Q: The target is an Hpt domain-containing protein from an unclassified Hydrogenophaga.

Target sequence: MNPTTLRPSSAEADTWPELPDIDTAAARQCCGDSLELFKRLLGLLQKNYGGWSEQWLLATSTGHASDKAALCASLHKLRGSAGLMGAYRLALVAGQVEQSLKEDQEQPQAAVQRVGDVLHSLLVQIGAWQASVQASGG

Starting binder: VTREEALEEFLSIARYFKRVQRRLRRRRGRGAERELRVIRRRIYKLLFYLFGDELGVDYRELRRLARAA

The two are predicted to dock like this:
Amino acid sequence: MNPTTLRPSSAEADTWPELPDIDTAAARQCCGDSLELFKRLLGLLQKNYGGWSEQWLLATSTGHASDKAALCASLHKLRGSAGLMGAYRLALVAGQVEQSLKEDQEQPQAAVQRVGDVLHSLLVQIGAWQASVQASGG
Amino acid sequence: VTREEALEEFLSIARYFKRVQRRLRRRRGRGAERELRVIRRRIYKLLFYLFGDELGVDYRELRRLARAA
Repeated sequence: MNPTTLRPSSAEADTWPELPDIDTAAARQCCGDSLELFKRLLGLLQKNYGGWSEQWLLATSTGHASDKAALCASLHKLRGSAGLMGAYRLALVAGQVEQSLKEDQEQPQAAVQRVGDVLHSLLVQIGAWQASVQASGG
Repeated sequence: VTREEALEEFLSIARYFKRVQRRLRRRRGRGAERELRVIRRRIYKLLFYLFGDELGVDYRELRRLARAA
């Protein structure tokens, strides 16, 4: 005989994505357990940051000193956005890179590449999940 | 993205978030408001990072717009 009284009968009607680079518990807390809201916020993250690496690799390839301050401001916003969504690795790397740039301990192009690699991995995960959601109607 | 497109998307998200708040209140009862204060702060801050520059608003004005949606 198996005591099943502790199993929630309908608590898991919505299936949250398992994105390796998102802390699902943090994301659920941020969204009040609304998968609908989480989906919208992930789409916004993809839209706002989908071109981030290309933009900054181009901008930093010219060597203009003013691009470093703008890059730091962008990293600050990226770190904040990532952290609030539970994207812990991206937030960590963006913060570390922002600090290294401010202390002149990392070249801007290298900084963009390091953050860009983590960001790219997350964006691929989001895109794959969005494609699976659209296809799940079949 | 144009400012008009950003505003439309922002208001759409804000309306979704209002629905989330109503759902949480129904589900959690009198405990909901403490939880909602934390969630609202996080969501509004996130929306500020994502929309503040495009809309040309500071955090206080962004929160006002979201509540009015």

A: All structures and binding effects here are model predictions, with no experiment behind them.

Q: The first trial is p.Tyr49Ser, in the binder's second helix, where the tyrosine rests against target Lys77, Gly80 and Leu84. What happens?

A: The edit is expected to hurt. Serine hydrogen-bonds to target Ser81, but that probably cannot replace the surface the ring covers. The starting design remains the template, the best so far, on which each edit is made.

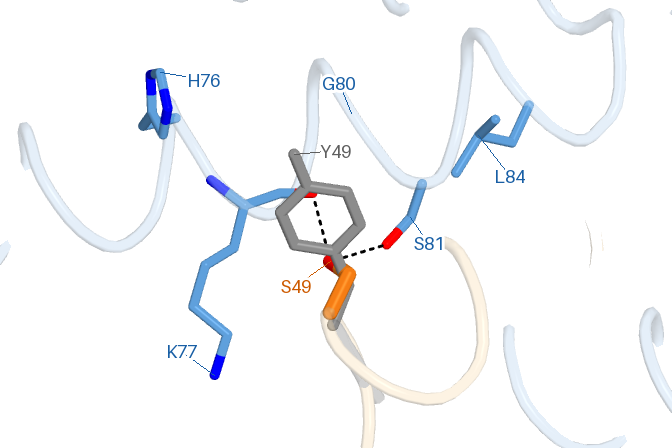
Binder edit p.Tyr49Ser near target Lys77, Gly80, Ser81 and Leu84, with the old side chain gray, the new one orange and target residues blue. The close-ups each come from a single predicted structure, whose polar contacts are dashed; the text follows the consensus of the predictions, so the two can differ.

Q: In the same helix, Leu46 lies against target Leu41, Ser81 and Met85. What about p.Leu46Asn?

A: It is predicted to be very harmful. Asparagine hydrogen-bonds to Ser81 and touches target Leu84, but leaves Leu41 and Met85. A polar amide likely suits this greasy patch poorly.

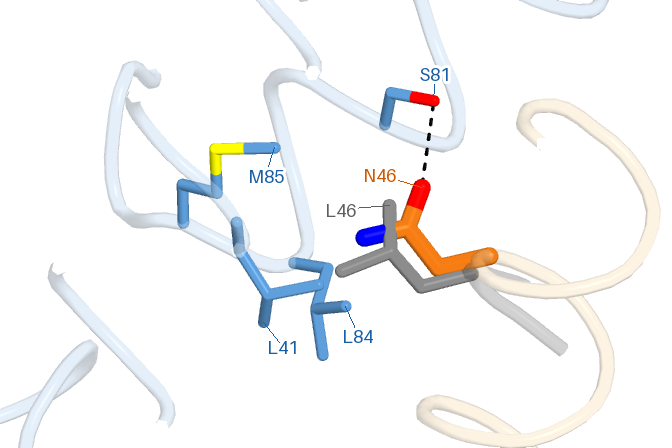
Edit p.Leu46Asn amid target Leu41, Ser81, Leu84 and Met85.

Q: And p.Leu46Val, replacing that same leucine?

A: This is expected to hurt. Valine meets target Leu84 and Met85 but gives up Leu41 and Ser81. Though hydrophobic, it seems too short to fill the space.

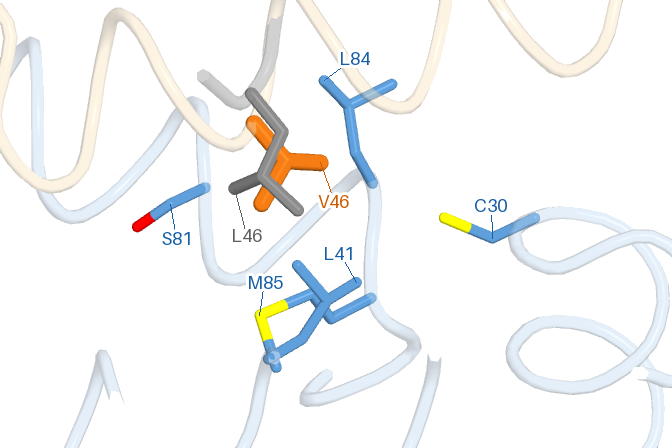
Edit p.Leu46Val with target Leu41, Ser81, Leu84 and Met85.

Q: Arg28, in the binder's first helix, forms a salt bridge with target Asp33. What does p.Arg28Tyr do?

A: It is predicted to be helpful, and it joins the template. The salt bridge goes, and tyrosine only grazes target Arg7, so the contacts do not explain the gain.

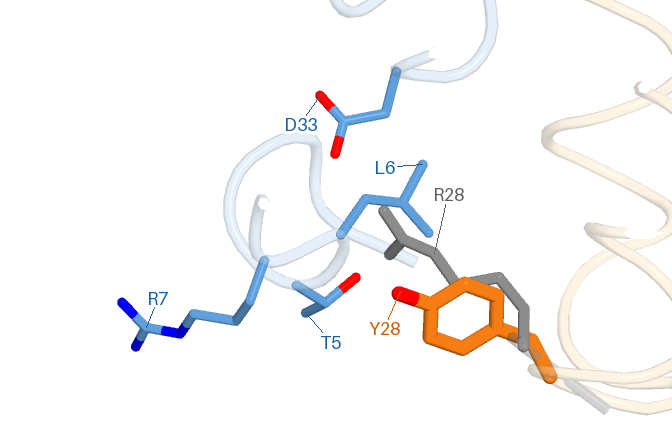
Edit p.Arg28Tyr near target Arg7 and Asp33.

Q: Val20, also in the first helix, sits against target Ser34 and Leu37. How does p.Val20Thr fare?

A: Expect it to hurt badly, according to the prediction. Threonine merely brushes target Cys31, Gly32 and Ser34, and loses Leu37. The two side chains have similar shapes, so trading a methyl for a hydroxyl beside that leucine is the likely cost.

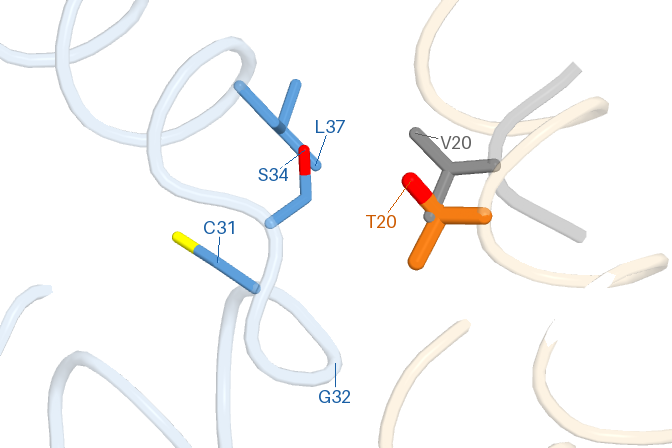
Edit p.Val20Thr with target Cys31, Gly32, Ser34 and Leu37.

Q: What about p.Tyr49Ala, removing the binder's ring from target Lys77, Gly80 and Leu84?

A: That is predicted to be very harmful. Alanine hardly reaches target Lys77 and Ser81, and binder Val20 slips off target Leu37. A lone methyl presumably leaves too much surface uncovered.

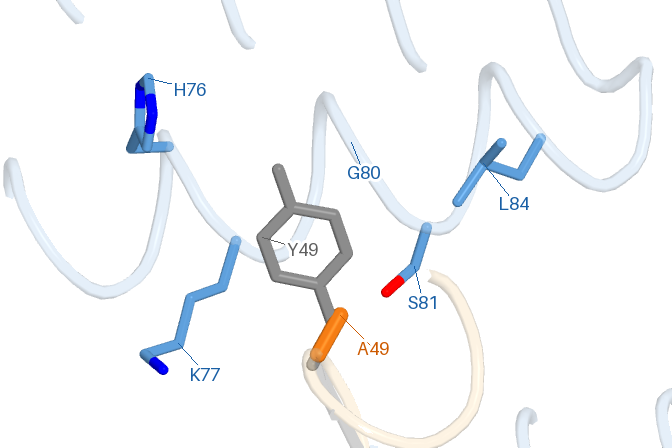
Edit p.Tyr49Ala beside target Lys77, Gly80, Ser81 and Leu84.

Q: Phe17, in the first helix, leans on target Leu37. What comes of p.Phe17Asn?

A: The edit is expected to hurt. Asparagine makes only glancing contact with Leu37, whose hydrocarbon side chain probably favors a larger, nonpolar partner.

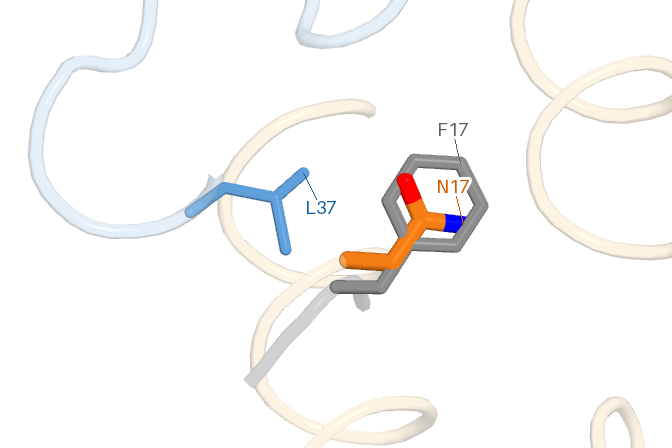
Edit p.Phe17Asn next to target Leu37.

Q: How about p.Tyr49Thr, again at the tyrosine covering target Lys77, Gly80 and Leu84?

A: It is expected to hurt a great deal. Threonine keeps only Lys77, and binder Ile43 parts from target Cys30. Small size again seems to be the trouble, though the contacts do not settle why serine costs less.

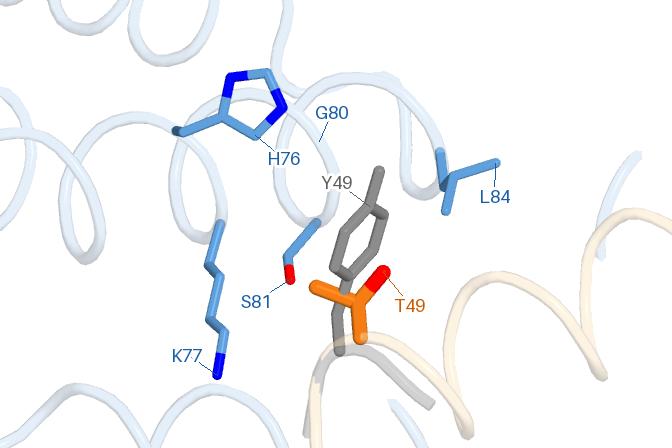
Edit p.Tyr49Thr beside target Lys77, Gly80 and Leu84.

Q: Lys45, in the second helix, lies along target Leu84. What does p.Lys45Glu do?

A: The prediction is that it is harmful. Glutamate scarcely meets Leu84. Lysine's long hydrocarbon stem can cover a leucine, whereas glutamate's is shorter; the reversed charge may also matter.

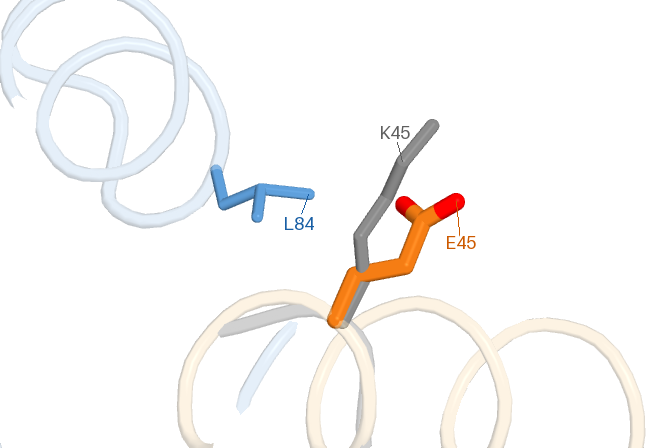
Edit p.Lys45Glu next to target Leu84.

Q: In the template, first-helix Leu24 touches Gly32 in a target loop. What about p.Leu24Ala?

A: This one is predicted to be very harmful. Alanine has no lasting contact with the target. Binder Tyr16 also loses target Arg40, and binder Val20 loses target Ser34 and Leu37, suggesting that the leucine helps seat the whole helix.

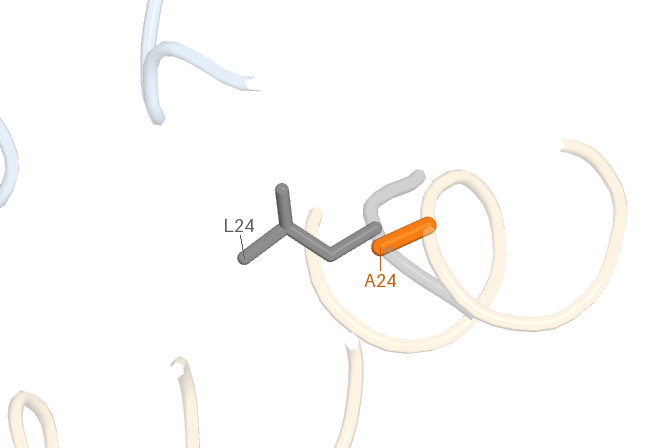
Edit p.Leu24Ala, with the old binder overlaid on the new pose and no target residue close enough to draw.

Q: And p.Leu24Val, at the same contact with target Gly32?

A: It is expected to hurt severely. The binder shifts, bringing valine against target Thr5. Binder Glu9, Ile13 and Tyr16 lose their respective contacts with target Lys47, Leu44 and Arg40. Both replacements suggest that leucine's reach matters for holding the pose.

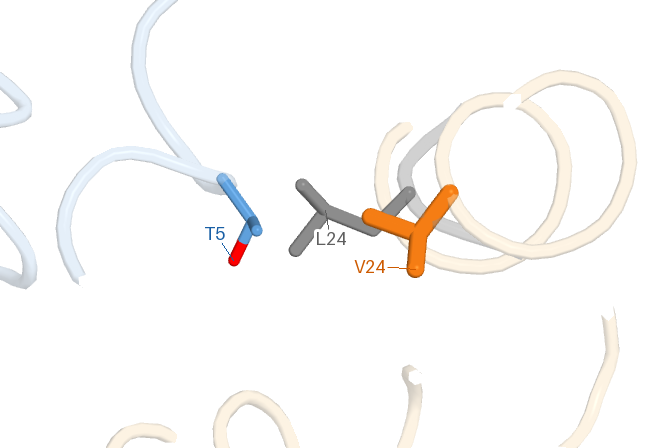
Edit p.Leu24Val near target Thr5, with the old binder overlaid on the new pose.

Q: Ile39, in the second helix, only skims target Gln29, Cys30 and Gly32. How does p.Ile39Arg turn out?

A: The edit is predicted to be very harmful. Arginine presses against Gln29 and Gly32 and forms a salt bridge with target Asp33, but binder Tyr16, Val20 and Ile43 lose target Arg40, Leu37 and Cys30, respectively. Accommodating the long, charged side chain may disturb more valuable packing.

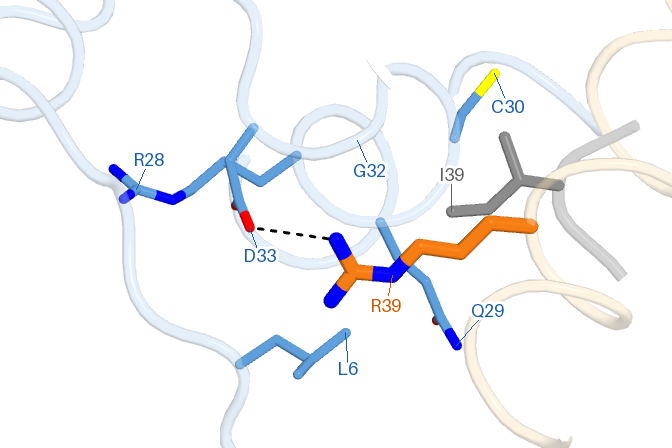
Edit p.Ile39Arg with target Gln29, Cys30, Gly32 and Asp33.

Q: What of p.Lys45Arg, at the lysine lying along target Leu84?

A: It is predicted to be harmless, with no clear gain, so the template keeps lysine. Arginine still rests on Leu84, consistent with a long, positively charged side chain suiting this spot.

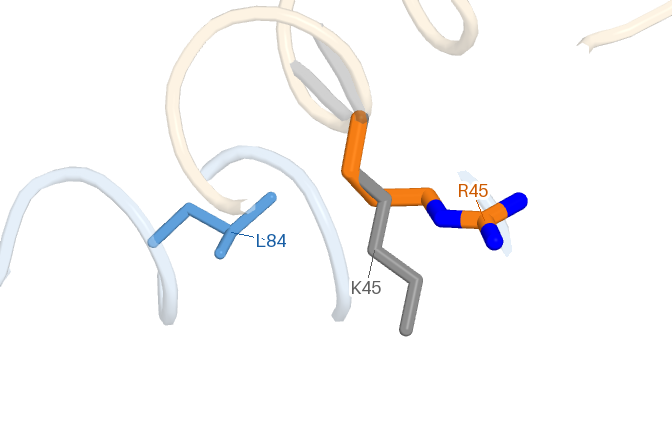
Edit p.Lys45Arg next to target Leu84.

Q: Leu50, in the second helix, contacts target Leu44 and Asn48. What does p.Leu50Phe do?

A: It is expected to help, and it is carried into the template alongside p.Arg28Tyr. Phenylalanine keeps both contacts and adds target Leu45, Ser81 and Met85, so the ring probably fills hydrophobic space that leucine leaves open. Elsewhere, binder Tyr16 gains a hydrogen bond to target Ser34 and binder Ile43 meets target Leu37, although binder Val20 leaves it.

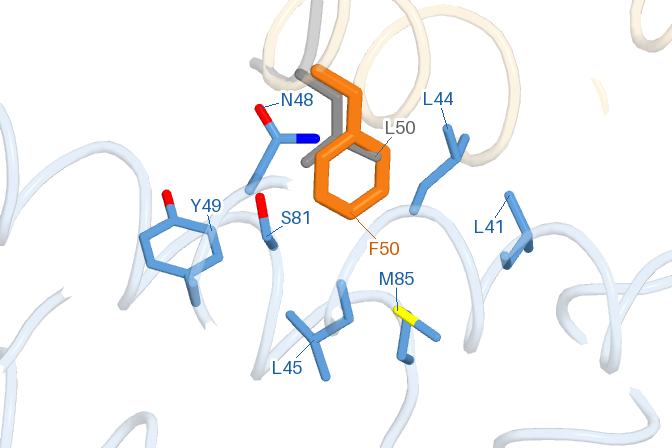
Edit p.Leu50Phe among target Leu44, Leu45, Asn48, Ser81 and Met85.

Q: Binder Leu46 now rests on target Ser81, Leu84 and Met85. What about p.Leu46Trp?

A: That is predicted to be very harmful, even though tryptophan keeps those contacts and adds target Leu41 and Leu44. The bulky indole may crowd the site, which binder Phe50 also reaches into.

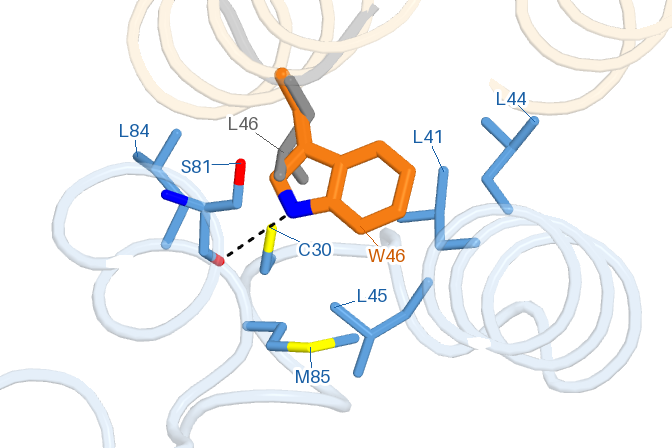
Edit p.Leu46Trp among target Leu41, Leu44, Ser81, Leu84 and Met85.

Q: And p.Leu46Phe, in place of that leucine on target Ser81, Leu84 and Met85?

A: It is expected to hurt, though less than tryptophan. The ring touches the same target residues as the indole, while binder Ile43 loses target Leu37. With valine and asparagine also faring worse, the site appears to want a hydrophobic side chain of leucine's size.

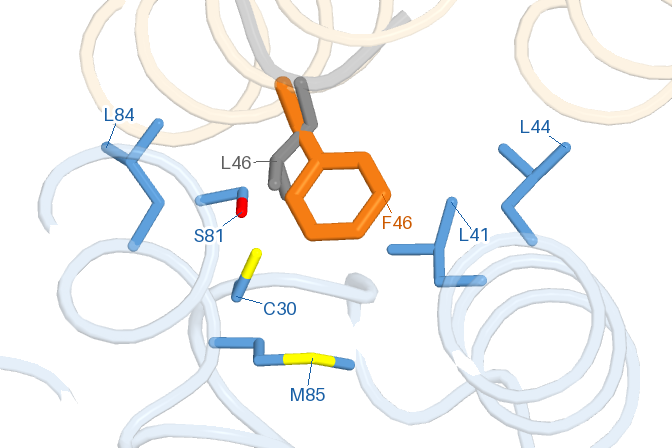
Edit p.Leu46Phe among target Leu41, Leu44, Ser81, Leu84 and Met85.

Q: Binder Tyr49 still covers target Lys77, Gly80 and Leu84. How does p.Tyr49Ile fare?

A: The edit is predicted to be harmless, about level with the template, which keeps tyrosine. Isoleucine holds Lys77 and Gly80 and trades Leu84 for target Ser81. Given the results with serine, alanine and threonine, nonpolar bulk seems to matter more than an aromatic ring.

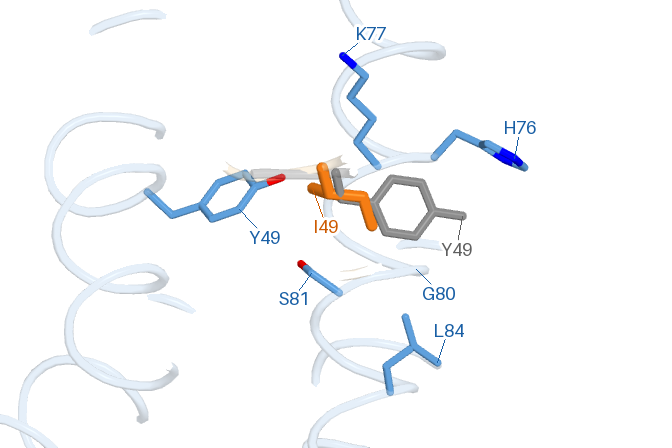
Edit p.Tyr49Ile beside target Lys77, Gly80, Ser81 and Leu84.

Q: Which design is best overall?

A: The one carrying p.Arg28Tyr + p.Leu50Phe. It is predicted to be much better than the starting binder, and its interface is modelled with confidence.

Final binder: VTREEALEEFLSIARYFKRVQRRLRRRYGRGAERELRVIRRRIYKLLFYFFGDELGVDYRELRRLARAA

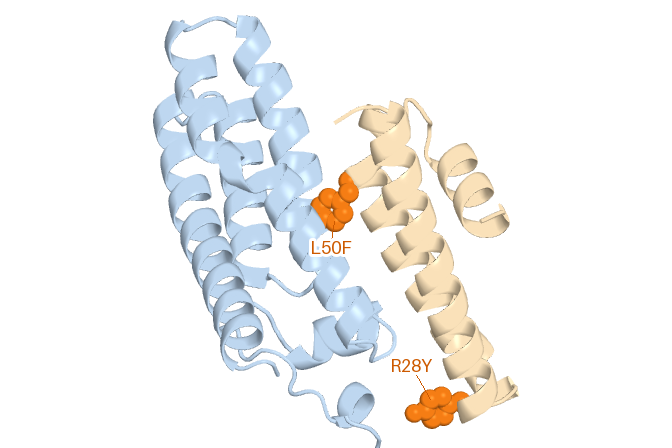
The whole final complex, with the target pale blue, the binder pale orange and side chains that differ from the start as orange spheres.

Q: What does this target want from a binder?

A: The predictions favor closely fitted hydrophobic side chains. On the binder's second helix, that means phenylalanine at 50, reaching target Leu44, Leu45 and Met85; leucine at 46, against target Ser81, Leu84 and Met85; and tyrosine or isoleucine at 49, over target Lys77 and Gly80. Lysine or arginine suits 45, beside target Leu84.

On the first helix, they favor keeping Phe17 and Val20 near target Leu37 and Ser34, and Leu24, which appears to steady the pose. Tyrosine is preferred to arginine at 28, for unclear reasons. Binder Glu9 and Asp53 form salt bridges with target Lys47 and Lys77, and binder Ser12 and Tyr16 hydrogen-bond to target Arg40 and Ser34, but no trial tests those positions.

The predictions argue against small residues at binder positions 24 and 49, polar replacements at 17, 20 and 46, valine or aromatic rings at 46, glutamate at 45 and arginine at 39. They do not reward a new hydrogen bond or salt bridge that comes at the expense of hydrophobic packing.